# Designing a minibinder against a RelE/ParE family toxin

The target is a RelE/ParE family toxin from a type II toxin-antitoxin system of the Bacteroidota/Chlorobiota group.

Target sequence: MLKVYLSPLAEKKLSLLLEFIEQQWAKKERDEFLQKVLNAFKRVATHPESCPKSDTFPNLFKCVVSKQTSFFYRFNSEELEIITVFDNRQDPHKIDSDIKKYFSQ

The starting design, an 89-residue minibinder: MSNKDLEAEIVLNLTFVKIVARQIKINKRLYKESIKDLKDVIDGKKGSGSKKDIKKALKKVKRYKDNIPNLPDKIKEFEDEIEKLIKKL

Structure prediction before any mutation:
Amino acid sequence: MLKVYLSPLAEKKLSLLLEFIEQQWAKKERDEFLQKVLNAFKRVATHPESCPKSDTFPNLFKCVVSKQTSFFYRFNSEELEIITVFDNRQDPHKIDSDIKKYFSQ
Amino acid sequence: MSNKDLEAEIVLNLTFVKIVARQIKINKRLYKESIKDLKDVIDGKKGSGSKKDIKKALKKVKRYKDNIPNLPDKIKEFEDEIEKLIKKL
């Protein structure tokens, strides 16, 4: 099982998703979201090759958490880095732009 | 489960403690902002100051207040799991 770390981009995006859930939904939906994300991070940390590679970013893998949420990650022999977390209905060009900007910095 | 796997699970739970701790700060900010908005509505600085506007602002204050107490309990769940994992080392 690899050690999981969040990129600064993923931290920001996850905080924005949690803030949105806090504004629109209740404790139950927030706790369910956190549990689904935890289980997905554990799954890819245990089986890092279980998710498909990104078509746009060949060094990244894409994990689907739910109908609403996905994340991109990369890994080596010791660590797994969560690059970003996003809503599946978000504009794919915006998601790609955020990733490109993260790696150019 | 190997010690390497136990350490990785501890790191995962710590990552979630950090996520929820950050969310507590955000929720406290949202609550403070909702109190300021209610005051501004009452003082006529925001909206019309109508009874309808005041009721709407007050509902928002109550909603954010009610959402705050459960996040420390969520941190405790992750901390309890970390303690269980440490005992297995």

The site spans the target's N-terminal strand, two helical stretches and the loop between them. It includes the hydrophobic target residues V4, L6, L34, V37, L38 and F41, and charged ones such as K3, E19, E22, R30 and K42. The binder meets it with two helices.

All structures and binding outcomes here are computed from modeled complexes, not measured. Each variant edits the baseline, the best binder so far, and is compared with it.

## 1. E7W, V11E, K74Q

Do these edits compromise binding?

Prediction: Yes, binding is compromised.

Binder K74 rests against target D31 and L34, which Q74 only grazes. Binder E11 gains a salt bridge to target K3 but loses valine's contact with target Y5, and W7 finds no lasting partner. Lost packing may outweigh the new charge pair, though no edit is isolated.

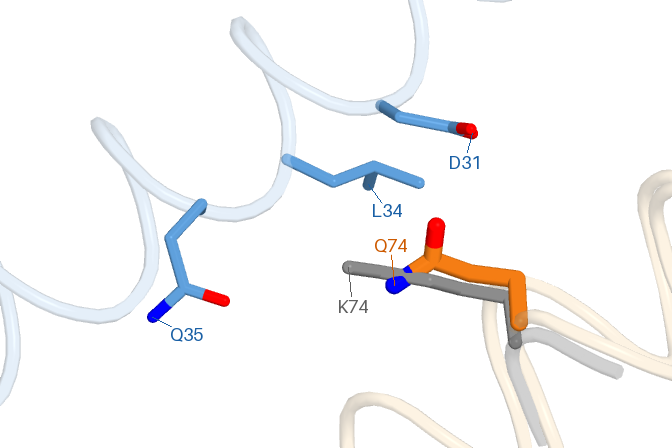
K74Q beside target D31, L34 and Q35, with the old side chain gray, the new one orange and target residues blue. In every panel, a dashed line is a polar contact in that particular model; the text follows the consensus of the predictions, so the two can differ.

## 2. A8P

Does A8P tend to improve or spoil binding?

Prediction: It tends to spoil it.

The binder's alanine touches target M1 and K3, whereas proline keeps only M1. Proline lacks the backbone NH that helical hydrogen bonds require, so it may distort this part of helix 1.

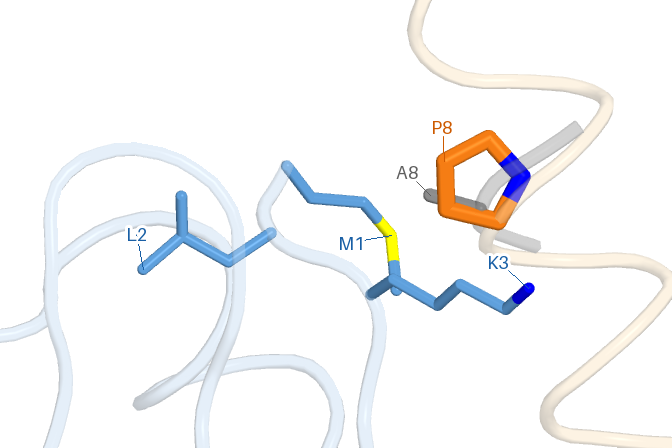
A8P beside target M1, L2 and K3.

## 3. L12Y

How does L12Y fare against the baseline?

Prediction: It fares worse.

Binder L12 nestles among target V4, L38, F41 and K42. Tyrosine reaches target M1 and hydrogen-bonds to the backbone of L38, but gives up V4 and F41. Its long, polar-tipped side chain probably fits this hydrophobic patch poorly.

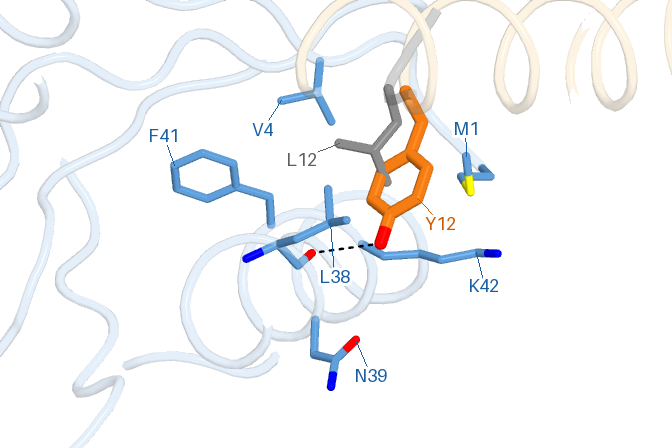
L12Y among target M1, V4, L38, F41 and K42.

## 4. F16E, R29H, R63E

Which binds more strongly, this variant or the baseline?

Prediction: The baseline, by a wide margin.

Binder F16 covers target L34, V37, L38 and F41, while glutamate retains only L38. R29H removes a salt bridge to target E19, and R63E removes hydrogen bonds to the target backbone at E22, Q23 and W25. Placing a charge against hydrophobic residues is probably costly, but any of the edits could contribute.

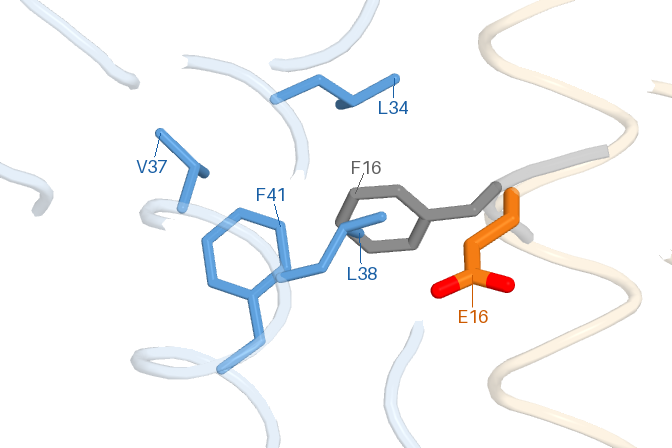
F16E beside target L34, V37, L38 and F41.

## 5. N70S

Does N70S compromise binding?

Prediction: No, it strengthens it, and the variant becomes the baseline.

On binder helix 2, serine keeps asparagine's contact with target K27 and adds a hydrogen bond to target R30. The shorter side chain may place its oxygen better. Binder V20 and F78 also gain contacts with target L34 and L38, respectively, so the benefit may extend beyond this position.

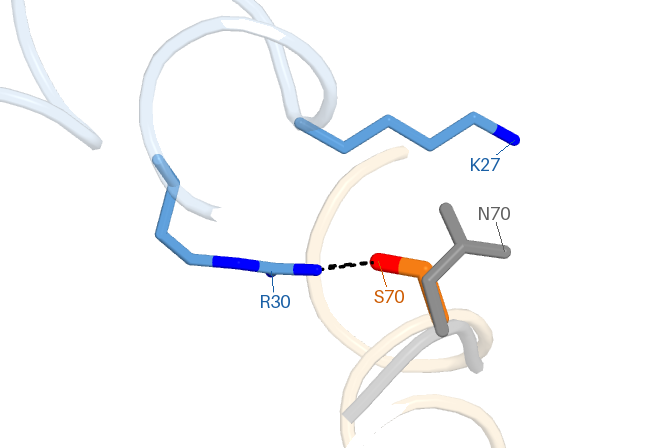
N70S beside target K27 and R30.

## 6. L71N

Is L71N likely to improve binding or spoil it?

Prediction: It is likely to spoil it.

Binder L71 lies against target R30. Asparagine trades that packing for a hydrogen bond, and binder V20 loses target L34. Arginine has a hydrocarbon stem as well as a charged tip, and nonpolar contact may be worth more from this position.

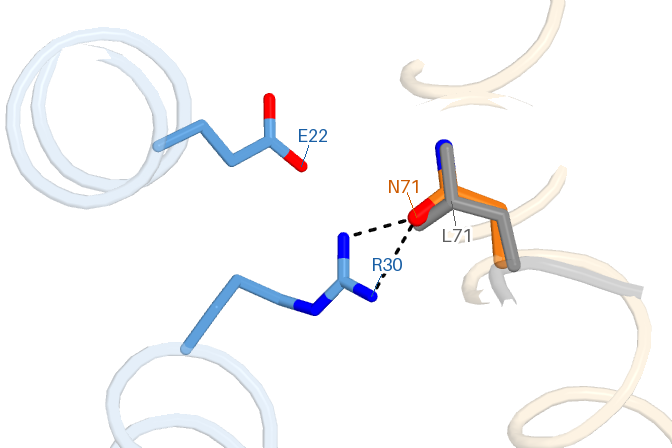
L71N beside target E22 and R30.

## 7. F16Y

How does F16Y compare with the baseline?

Prediction: It fares worse.

Tyrosine hydrogen-bonds to the backbone of target L38 and still touches that residue, but loses phenylalanine's contacts with target L34, V37 and F41. Satisfying the added hydroxyl apparently draws the ring off the hydrophobic patch.

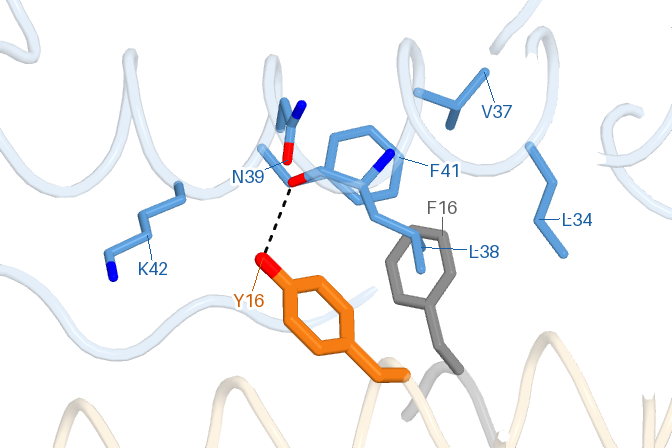
F16Y among target L34, V37, L38 and F41.

## 8. E9D

Rank E9D against the baseline: which binds more strongly?

Prediction: Neither, they look equivalent, so the baseline stays.

Like the binder's glutamate, aspartate touches target M1 and K42 and forms a salt bridge with K42. Either length seems able to deliver the negative charge.

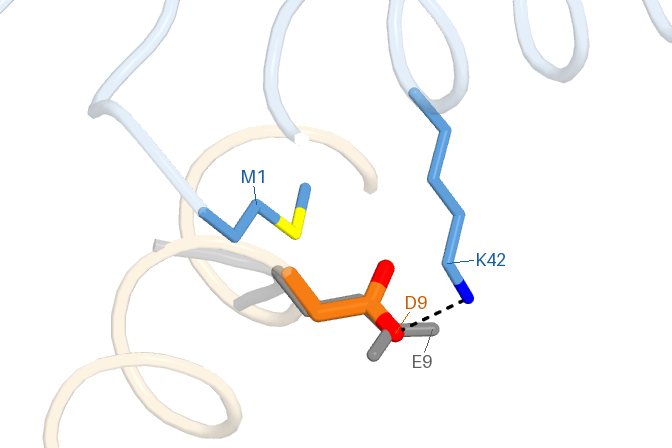
E9D beside target M1 and K42.

## 9. A8S, L30Y, R63I

Does this combination compromise binding?

Prediction: No, binding is about the same, and the edits are not kept.

Binder S8 loses target K3 but hydrogen-bonds to the backbone of target M1. Binder Y30 touches target E19 as leucine does, while R63I gives up a hydrogen bond to the backbone of target Q23. These changes may cancel, or each may matter little.

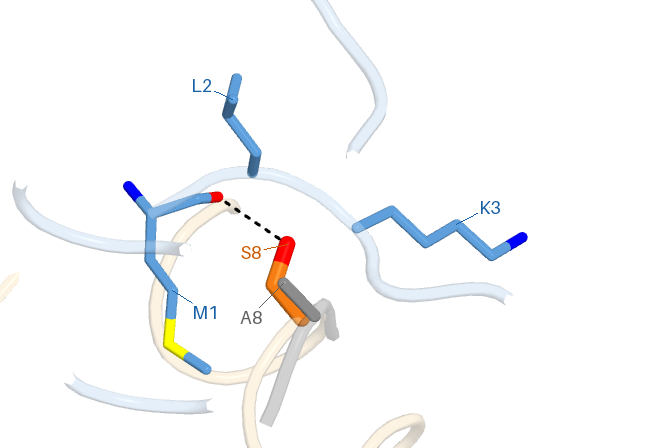
A8S beside target M1, L2 and K3.

## 10. A8G, N27Y, R63P

Do these edits tend to improve or spoil binding?

Prediction: They seem to do neither, and the baseline stands.

A8G loses most contact with target M1 and K3. Binder Y27 keeps the hydrogen bond to target E22 and adds packing against E19 and E22. Binder P63 touches target Q23 without arginine's hydrogen bond. The added packing may offset the losses, and in this combination a proline in helix 2 is tolerated.

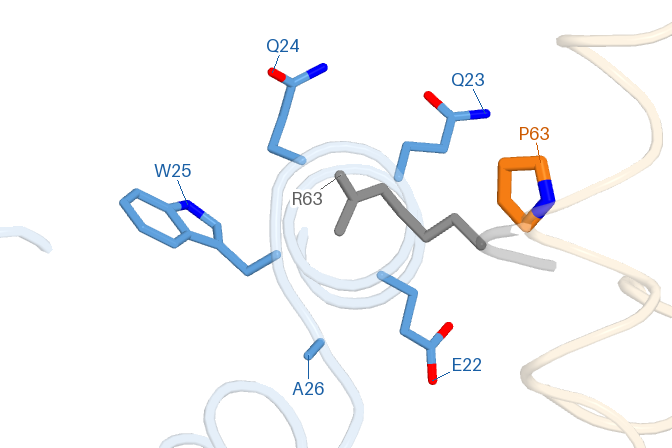
R63P beside target E22 through A26.

## 11. A8K

How does A8K fare beside the baseline?

Prediction: About equally, so alanine stays.

Lysine preserves alanine's contacts with target M1 and K3 and adds a hydrogen bond to the M1 backbone, while binder L12 loses target L38. Binder position 8 seems to have room, suggesting that proline's problem there is backbone geometry more than size.

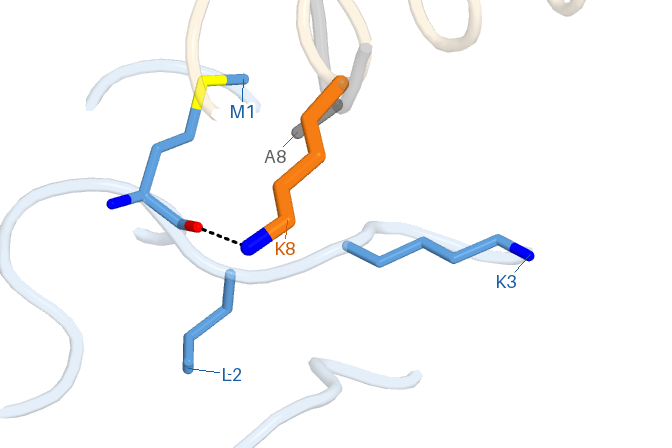
A8K beside target M1, L2 and K3.

## 12. E9Q, Q23E, L30V

Which holds the target more strongly, the baseline or this variant?

Prediction: The baseline binds more strongly.

E9Q removes the salt bridge to target K42. Q23E replaces a hydrogen bond to target E22 with two negative charges close together, and L30V loses contact with target E19. Poorer charge matching is a plausible cause, though the effects cannot be separated.

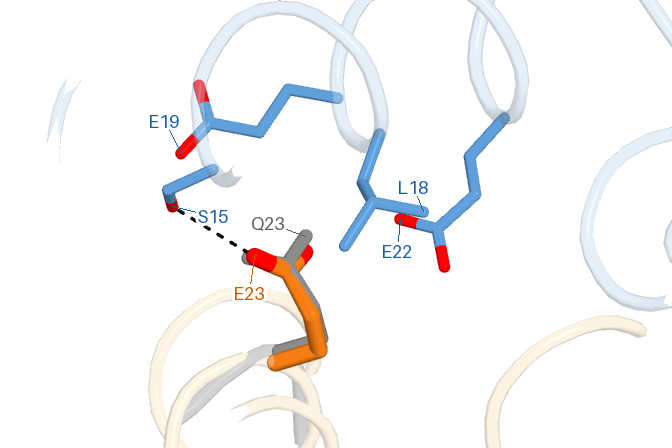
Binder edit Q23E among target S15, L18, E19 and E22.

## 13. L12H, F16R, R22L

Is binding compromised by these edits?

Prediction: Yes, severely.

Binder H12 retains only target K42, and binder R16 only target L38, so these positions abandon target V4, L34, V37 and F41. Binder R22 hardly engages the target in this baseline, and L22 has no stable contact. Polar side chains on the hydrophobic patch are therefore the likelier cause.

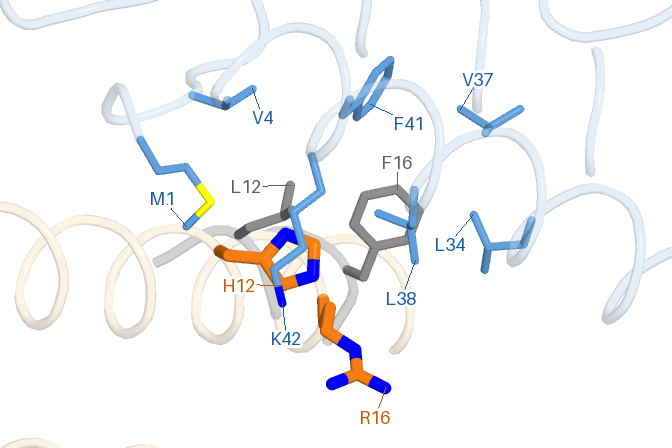
L12H and F16R among target V4, L34, V37, L38, F41 and K42.

## 14. L12M, Y64M, S70T

Would you expect these edits to improve or spoil binding?

Prediction: They tend to spoil it.

Although hydrophobic, binder M12 leaves target V4, L38 and F41, touching only M1 and K42. Y64M loses a hydrogen bond and packing with target Q23, and S70T shifts its hydrogen bond from target R30 to K27. Leucine's branched shape may matter, but the other edits cloud that inference.

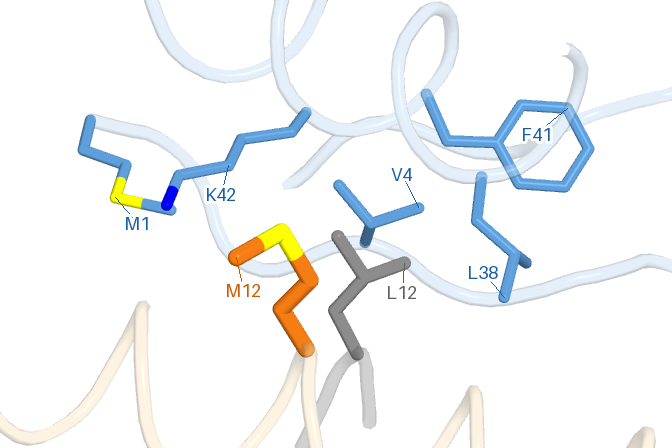
L12M among target M1, V4, L38, F41 and K42.

## 15. L12Y, N13S, S70Y

How does this variant fare against the baseline?

Prediction: It fares far worse.

Binder Y12 again misses target V4 and F41, and binder F16 loses target V37 and F41. N13S removes only a glancing contact with target L38. Binder Y70 leaves target K27 and R30 to hydrogen-bond with D31. Disturbing both binder helices may explain the size of the loss.

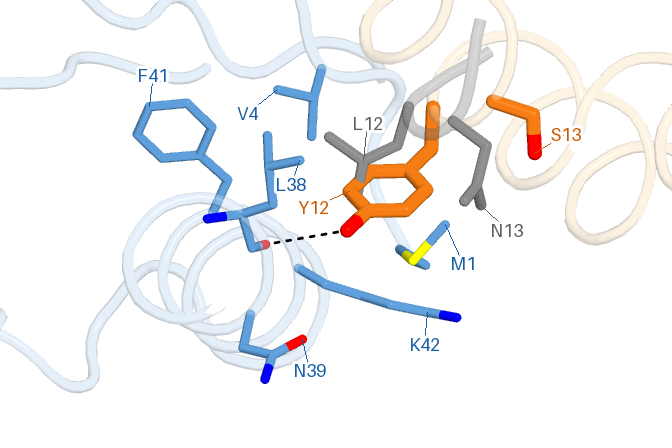
L12Y and N13S among target M1, V4, L38, F41 and K42.

## 16. V11I

Rank V11I and the baseline: which is the stronger binder?

Prediction: Neither, they look equivalent, and valine stays.

Binder V11 only brushes target V4 in this baseline, while isoleucine leans on target K3. Packing against a flexible lysine apparently adds little.

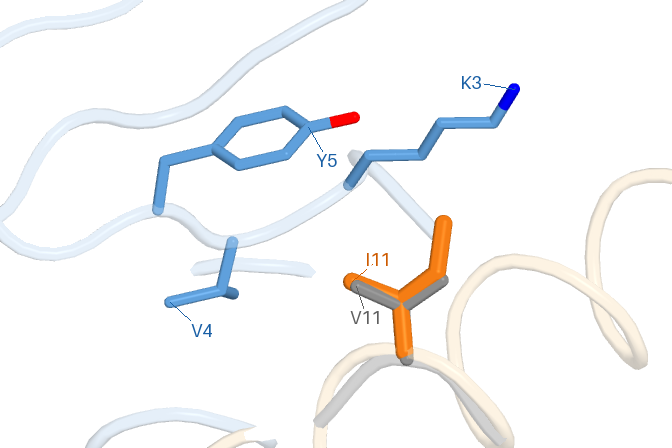
V11I beside target K3, V4 and Y5.

## 17. L12A, S70I, L71N

Do these edits compromise binding?

Prediction: Yes, they weaken it.

Binder A12 reaches only target V4, probably leaving leucine's space underfilled. Binder I70 touches target K27 and R30 but lacks serine's hydrogen bond, and L71N again loses packing against R30. Since L71N is unfavorable alone, alanine cannot be assigned all the blame.

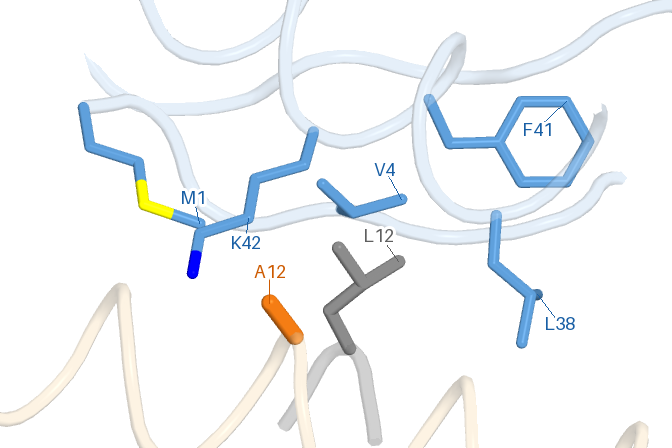
L12A among target M1, V4, L38, F41 and K42.

## 18. T15I, Y64R, D73E

Does this combination tend to improve or spoil binding?

Prediction: It tends to improve it, and all three edits carry forward.

Binder T15 touches target L6, while isoleucine reaches both V4 and L6, plausibly extending the hydrophobic interface along the strand. Binder R64 packs against target Q23 as tyrosine does, now hydrogen-bonding to its backbone. Neither residue at binder position 73 makes a lasting target contact. T15I offers an appealing explanation, but no variant tests it alone.

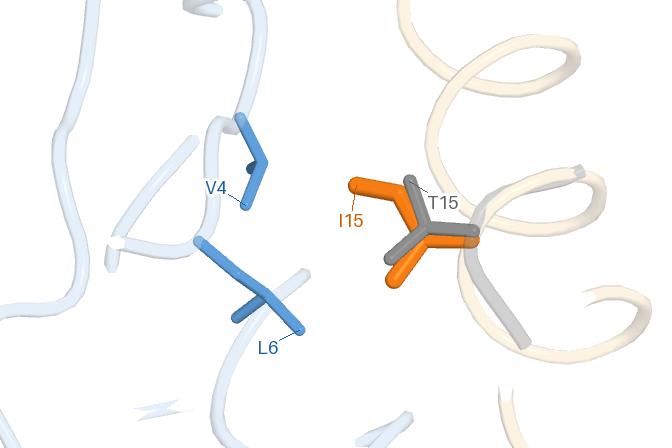
T15I beside target V4 and L6.

## What this target wants

The best design carries T15I, Y64R, N70S and D73E, and is predicted to bind far better than the starting design.

Final sequence: MSNKDLEAEIVLNLIFVKIVARQIKINKRLYKESIKDLKDVIDGKKGSGSKKDIKKALKKVKRRKDNIPSLPEKIKEFEDEIEKLIKKL

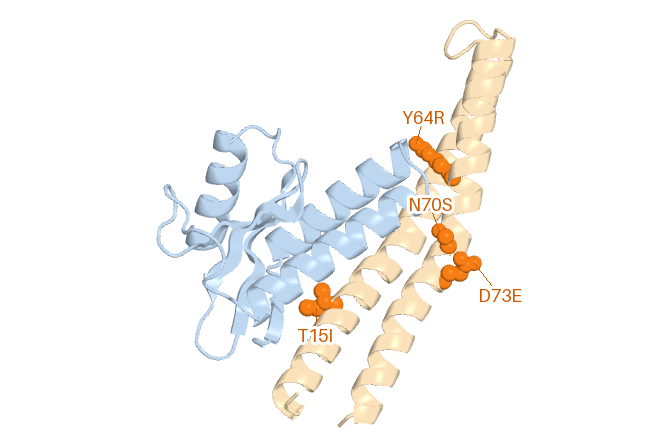
The final complex, with the target pale blue, the binder pale orange and side chains that differ from the start as orange spheres.

The predictions favor a well-fitted hydrophobic center on binder helix 1: leucine at 12 against target V4, L38 and F41, and phenylalanine at 16 against target L34, V37, L38 and F41. Every variant that replaces either is predicted to bind worse, including tyrosine alone at each position despite its new hydrogen bond. Isoleucine at binder position 15 may extend this center.

Around it, the predictions favor matched polar groups. Either acidic residue at binder position 9 pairs with target K42, and neutral glutamine at binder position 23 appears to suit target E22. On helix 2, they favor serine at 70 to hydrogen-bond with target R30 and leucine at 71 to pack against it. Binder positions 8, 11 and 63 accept some variety.

The predictions argue against proline at binder position 8 and against trading hydrophobic packing for a hydrogen bond. Less directly, through combined edits, they also disfavor charges on the hydrophobic patch and an acidic side chain beside target E22.